Target, a DUF995 domain-containing protein from Ruegeria (possibly a single domain of it): MFLRVLLVNAAVVTVFTHGIAWADPKPRGAKAADPNRVVELYRGKTQIWKVCGGGLYYGTDGQASAWCRKHKHIVALGTWRVDRNARVCREITWHWPEGESIRSKSDGVVCIEHVVAPDGSIWRSWPDESEWWSMSGDRGLLKGDRFKAQKKRRARKMGLKL

Starting nanobody (VHH): QVQLVESGGGLVQAGGSLRLSCAASGYTLRHYHVGWFRQAPGKEREGVAAMMPADGFTLYADSVKGRFTISRDKGKNTVYLQMDSLKPEDTATYYCAAINGGDFDDDQFHWGQGTQVTVSS

Predicted starting complex, target first:
């Protein structure tokens, strides 16, 4: 059962990777990121979600969609945008079958903050800015819609359009 | 500095209830997979309950299904474990844990210090 795999995996990670330090603080001397540069970091790419075995696609037309292998009957649909403060904000709604009905639940608006460090690297955080992650390297943003077939199949079964 | 702080453990008689709380300081948990784990003396740490980001789907160990409920309070950045119909076998140190929801490619667990739950016969 896929739910047990998540609990078991968490236990295995605990045995090998007990962390002492949290994520990095805000880079010293960071400045506001350019919203246009931030758009291109996300546009047409899938953020891989390793924990659920899926991801979130940031569509070139401002559409967003997500799917998780651990919840393979479920799909999310919505939108994303970048505002003038270089925040990437998404609003997706999850849909799944429950008996004869389709259930839905919105994530609400989820935003990611972006800054540029003095060395030119871009860093991102949740809105509370308590933890910062460098975007140097891939950081799990891969070109293309990596789970397009899975999402399309599930949306179709529920009468939803991608 | 981000920390997870647990509370609500204690001694309870079999058949009783406890509610554990886990509060994050310095960040929001709504973007994290959150979970409760437990470790009894002489045993390996095991997963008890987990919840996906944004009040997503929940997962339970078979031994606690129907008796335990994981939930969270978005407004207070707190995760709960409601434990009902407690059995002596539930005696353990209970740990709160959080891992990024897949955003930012952070796959390290963040752990609380643990809170003791003792269920007497």

Numbering is sequential along each chain, not an antibody scheme. All structures are models, and every effect on binding comes from a computed interface score rather than an experiment.

The site spans strands and loops of the target. In the starting design, CDR3 places F104 against target I112, R124, S125, W126 and W133, while its D103 and D105 form salt bridges with target R90 and K50. CDR1 lies along target W126, D128 and E131, and F57 of CDR2 rests on target H71, I74 and W96. Each candidate is built from and compared with the reference, the best design so far.

## Candidate 1

N100P + F104M, both in CDR3, is inferior to the starting design by the score. In the reference, N100 grazes target W126 and W133, and F104 packs against both. Proline restricts the backbone and methionine replaces a rigid ring with a flexible chain, but the model finds no reliable pose, so neither effect can be traced.

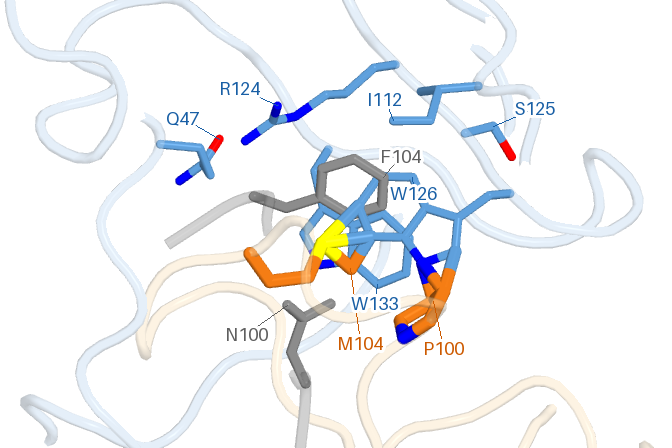
F104M and N100P near target I112, W126 and W133, with old side chains gray, new ones orange and target residues blue. Only one of the repeated predictions is pictured each time, with dashes for its possible hydrogen bonds; a bond that most other predictions lack is treated as absent in the text.

## Candidate 2

With N100P + G101L + G102A in CDR3, predicted binding is reduced. Binder G101 sits lightly against target W49, and the backbone of G102 hydrogen-bonds to target Q47. The candidate cannot be placed with confidence. Glycine allows tight turns and close approach, so this stretch may lack room for the added side chains.

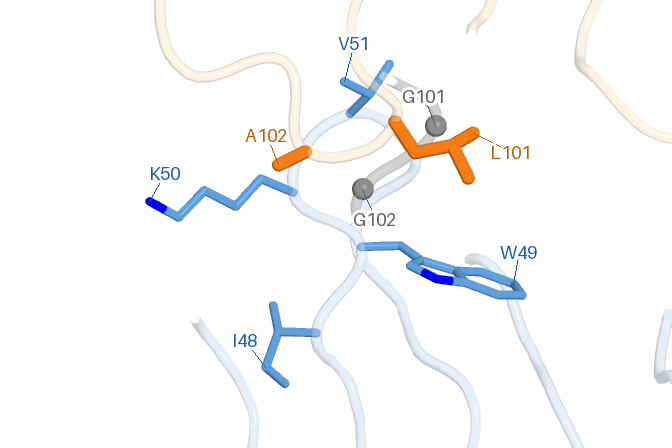
G102A and G101L overlaid on the reference pose, beside target I48, W49, K50 and V51.

## Candidate 3

A54N + D55S + F104M is far superior by the score and becomes the reference. In CDR2, A54 and D55 only brush target D107 and K105, respectively. In the shifted pose, N54 packs against target D107, and the S55 backbone hydrogen-bonds to both. Removing a negative charge near the target's aspartate plausibly lets the loop settle closer. In CDR3, M104 keeps the partners that F104 had. The new contacts point toward CDR2, though the mutations are not tested separately.

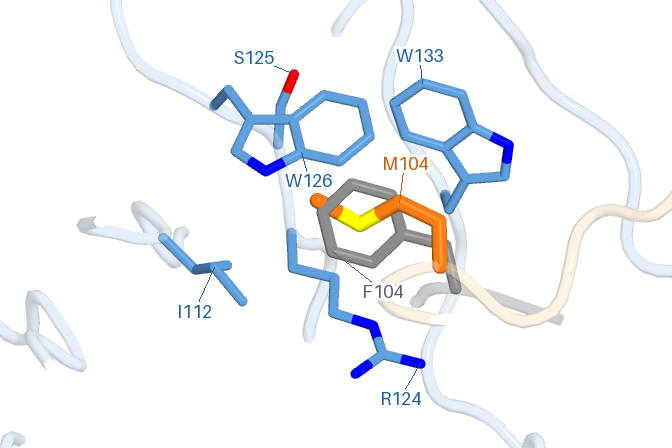
F104M among target I112, R124, S125, W126 and W133.

## Candidate 4

Predicted binding is sharply reduced by P53V + G102A. P53 in CDR2 makes only slight contact with target D107, as does G102 in CDR3 with target Q47, I48 and W49. No dependable pose emerges. Proline and glycine both have unusual backbone preferences, so these residues may contribute more through loop shape than through contact.

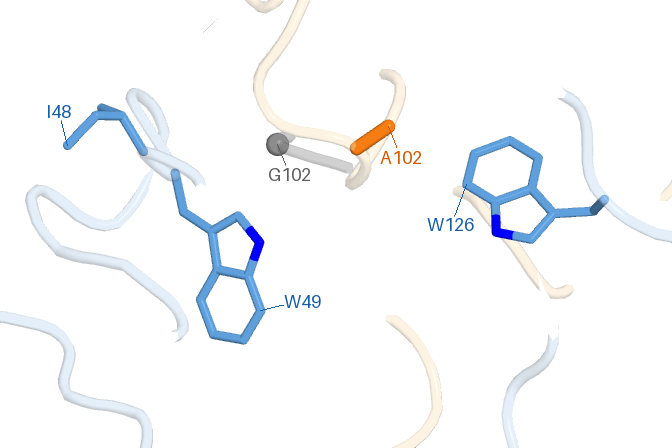
G102A superimposed on the reference pose, near target I48, W49 and W126.

## Candidate 5

M52W + N100P is far inferior by the score. In CDR2, M52 rests on target H71, whereas the larger W52 reaches target W49, C52, C68 and W94. In CDR3, position 100 moves from target W126 to W133. The pose shifts: binder R30 loses its hydrogen bond to the backbone of target D107, and binder D106 leaves target W133 for K50. The bulky ring may win its contacts by displacing the rest of the interface.

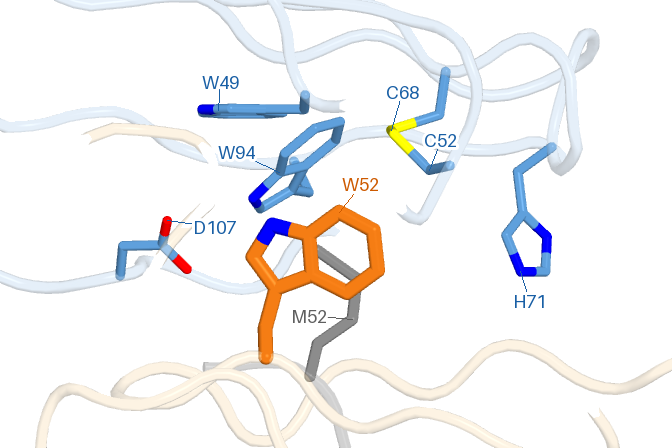
M52W with target W49, C52, C68, H71 and W94.

## Candidate 6

R30Y + I99Y + M104F leaves predicted binding greatly reduced. In CDR1, Y30 has no stable partner to replace the hydrogen bond from R30 to the target D107 backbone. In CDR3, Y99 still packs on target V51 and F104 occupies the same patch as M104, but binder Y32 and N100 come away from target W126. Either the missing bond or the extra aromatic bulk could be responsible.

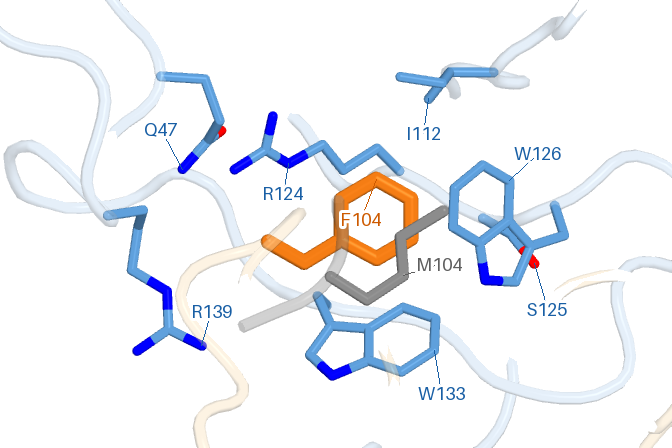
M104F beside target I112, R124, W126 and W133.

## Candidate 7

By the score, Y27F + Y32W + P53G is markedly inferior. In CDR1, Y27 packs against and hydrogen-bonds to target E131, while F27, lacking the hydroxyl, holds no steady contact. W32 only skims target W126, on which Y32 packs, and G53 in CDR2 gives up the light touch of P53 on target D107. The pose moves, and CDR3 gains contacts with target K50 and A21, which apparently do not make up for the looser CDR1.

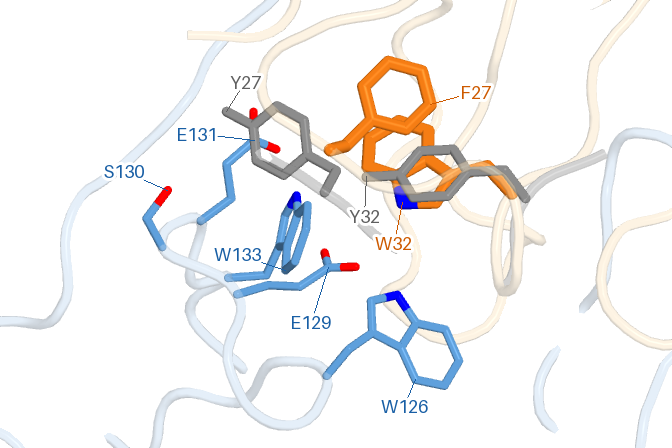
Y32W and Y27F near target W126, S130, E131 and W133.

## Candidate 8

For F57Y + L59R in CDR2, predicted binding is much reduced. Binder F57 lies on target W96 and L59 just reaches target H71, but the candidate has no trustworthy pose. A hydroxyl may suit this largely nonpolar patch poorly, and arginine brings a positive charge near target K70, though both explanations are tentative.

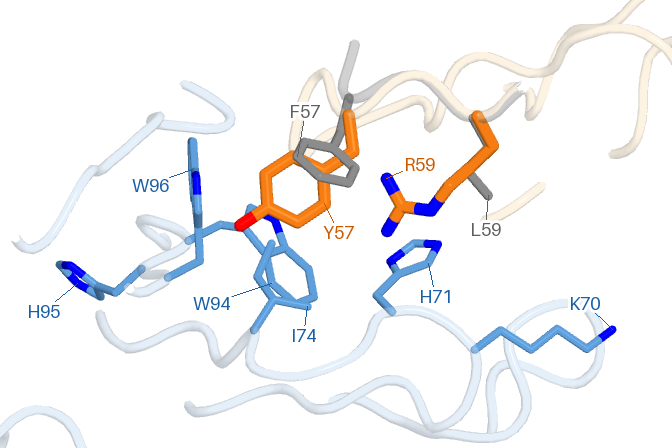
L59R and F57Y placed on the reference pose, near target K70, H71, I74 and W96.

## Candidate 9

Y27L + S55G proves far inferior by the score. L27 in CDR1 cannot reproduce the tyrosine's hydrogen bond to target E131 and only grazes target E129. G55 in CDR2 keeps the backbone bond to target K105 but not the one to target D107, which binder R30 and N54 also release as the pose shifts. New contacts, including a backbone bond from binder H31 to target W126, do not appear to compensate.

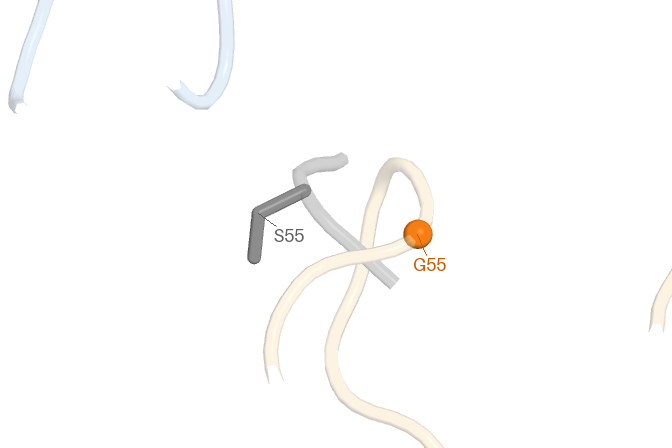
S55G with the old binder laid onto the new pose, where no target residue is near enough to draw.

## Candidate 10

Y32F + S55R + G56D brings a large reduction in predicted binding. In the reference, Y32 of CDR1 packs on target W126, S55 of CDR2 bonds through its backbone to target K105 and D107, and G56 lies just beside target K105. The candidate's placement is too uncertain to read. Charged side chains may crowd a closely fitted CDR2 turn, but the lost tyrosine hydroxyl could also matter.

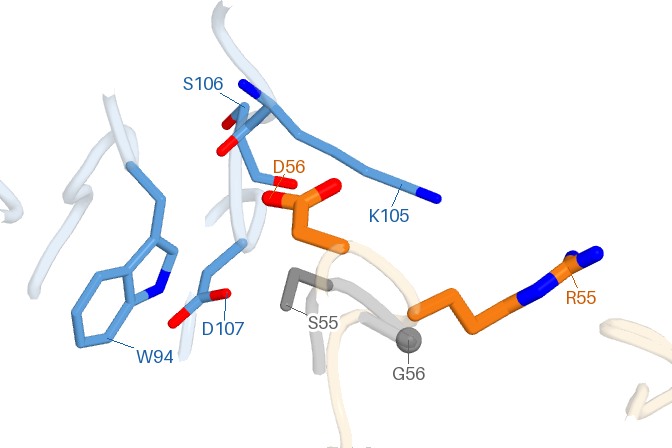
S55R and G56D overlaid on the reference pose, near target W94, K105, S106 and D107.

## Candidate 11

The score rates R30S + G101P + D103G as far inferior. D103 in CDR3 forms a salt bridge with target R90, hydrogen-bonds to target W49 and packs on target I112, all of which call for a side chain that glycine lacks. Proline constrains the neighboring turn at 101, and S30 in CDR1 is probably too short to reach the target D107 backbone as R30 does. The model settles on no convincing pose.

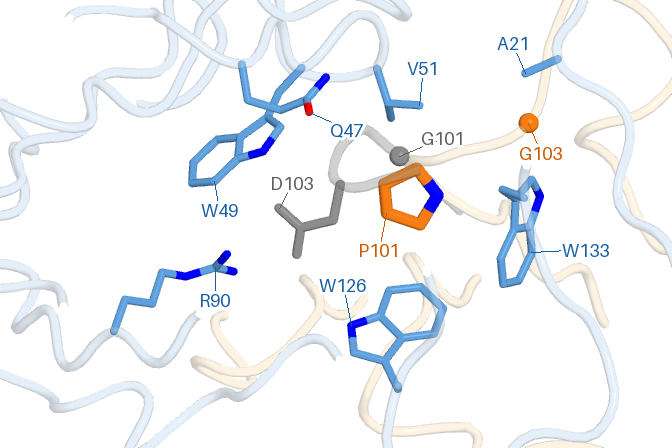
D103G and G101P superimposed on the reference pose, near target W49, V51, R90 and W126.

## Candidate 12

Predicted binding is strongly reduced with G102S + M104L in CDR3. S102, like the glycine, only brushes target Q47 and W49. L104 retains the methionine's partners and adds a backbone hydrogen bond to target R124. However, the pose shifts, and binder N100 leaves target W126 while binder D105 loses both its salt bridge to target K50 and its packing on R139. The branched leucine or the added serine side chain may reseat the loop at their expense.

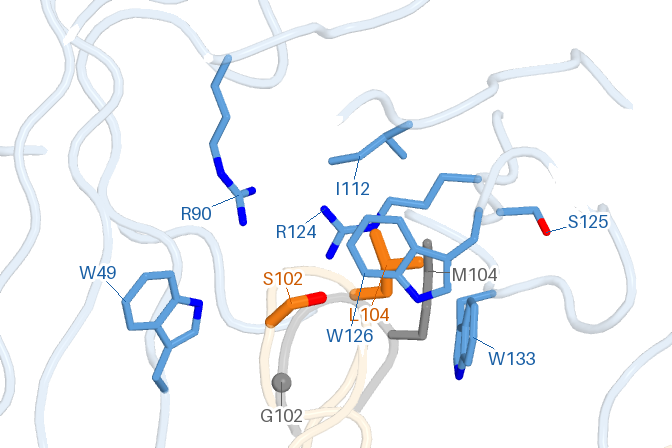
M104L and G102S with target W49, R90, I112, R124, W126 and W133.

## Candidate 13

G101L + D106V, in CDR3, comes out far inferior by the score. Binder G101 lies lightly along target W49, K50 and V51, where leucine may not fit. Binder D106 packs against and hydrogen-bonds to target W133, and a valine side chain cannot form that bond. Without a credible pose, the two possible costs cannot be told apart.

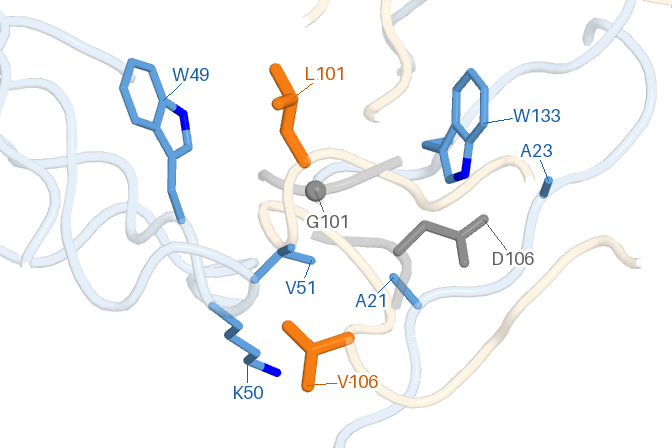
D106V and G101L placed on the reference pose, near target W49, K50, V51 and W133.

## Candidate 14

With F57I + N100P, predicted binding is greatly improved, and this candidate becomes the reference. In CDR2, F57 rests on target W96, while I57 fits among target I74, W94, W96 and K105. In CDR3, P100 trades the asparagine's packing on target W126 for a backbone hydrogen bond to it, and packs on target W133. As the pose shifts, binder D103 loses a backbone bond to target R124, but CDR3 gains contacts with target G140, K50 and A21.

A compact branched side chain may suit the patch at 57 better than a flat ring, and proline may hold CDR3 in a useful shape. N100P also appears in the inferior candidates 1, 2 and 5, so any benefit from it depends on the accompanying mutations.

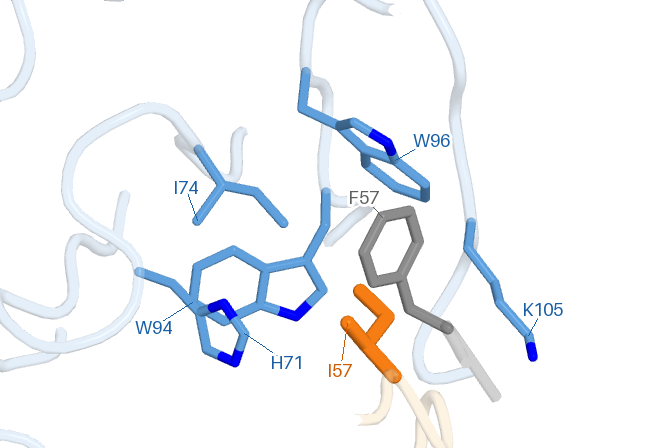
F57I among target H71, I74, W94, W96 and K105.

## Candidate 15

G102A + D103R + D106S in CDR3 is inferior by the score, and by a wide margin. Arginine reverses the charge facing target R90, so the salt bridge goes, along with the hydrogen bond to target W49. R103 lands on target W133, and A102 moves from the vicinity of target W49 onto W126 and W133. S106 removes a like charge near target E131 but forfeits the bond to W133. In the altered pose, binder T28, R30 and Y32 also lose their original contacts, suggesting that changes in CDR3 can unseat CDR1.

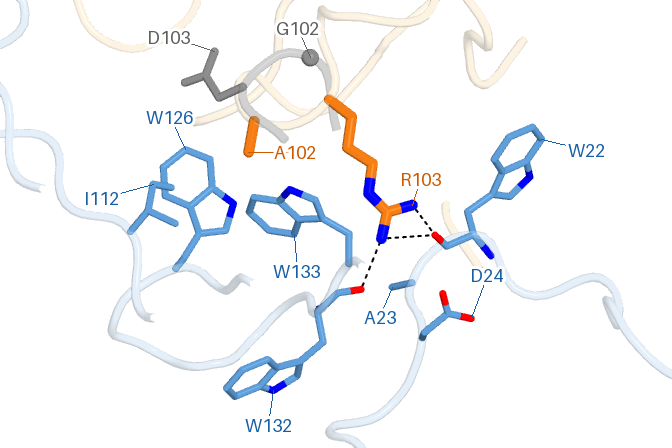
D103R and G102A with the old binder laid onto the new pose, near target W22, I112, W126 and W133.

## Candidate 16

N54T + Q108Y results in substantially reduced predicted binding. In CDR2, T54 keeps the asparagine's packing on target D107 and V110 and adds a hydrogen bond to the former. In CDR3, Y108 packs on target A21, whereas Q108 only grazes target W22. These local gains come with a shifted pose in which CDR1 loses its bonds from T28 to target D128 and from R30 to target D107, plus the packing of Y32 on target W126. Those losses probably outweigh the gains.

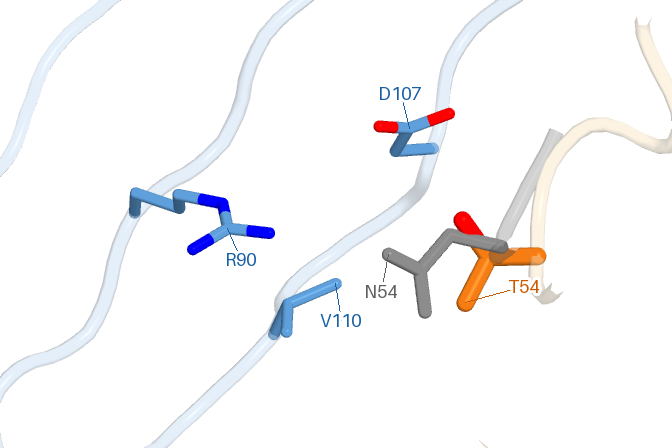
N54T beside target R90, D107 and V110.

## The best design and what the target wants

Candidate 14 is the best design, carrying A54N + D55S + F57I + N100P + F104M: QVQLVESGGGLVQAGGSLRLSCAASGYTLRHYHVGWFRQAPGKEREGVAAMMPNSGITLYADSVKGRFTISRDKGKNTVYLQMDSLKPEDTATYYCAAIPGGDMDDDQFHWGQGTQVTVSS

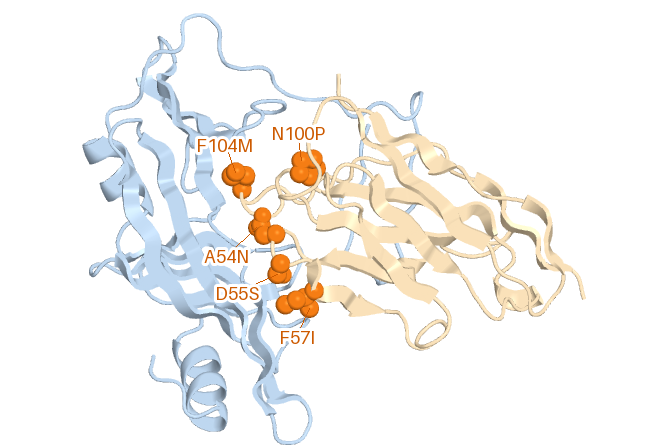
The final complex, with the target pale blue, the binder pale orange and side chains that differ from the start as orange spheres.

Its modelled interface is confident, and it is far superior to the start by the score. Every candidate combines mutations, so preferences at single positions remain inferences.

In CDR3, the predictions favor an unbranched hydrophobic side chain, methionine, at 104 against target I112, R124, W126 and W133. Around it they favor aspartates: D103 for target R90 and W49, D105 for target K50, and D106 for target W133. Proline at 100 fits alongside I57, and every candidate that replaces G101 or G102 is inferior.

In CDR2, they favor keeping M52 and P53, with small uncharged polar residues, N54 and S55, at the target's K105 to D107 stretch, and a branched aliphatic I57 against target I74, W94 and W96. In CDR1, they favor tyrosine at 27, the backbone bond from T28 to target D128, a long hydrogen-bond donor in R30 for the target D107 backbone, and Y32 on target W126.

The predictions argue against extra bulk at 52, 101 or 102, charges at 55 and 56, removing or reversing the charge at 103, and new local contacts that come at the cost of CDR1's hold on the target.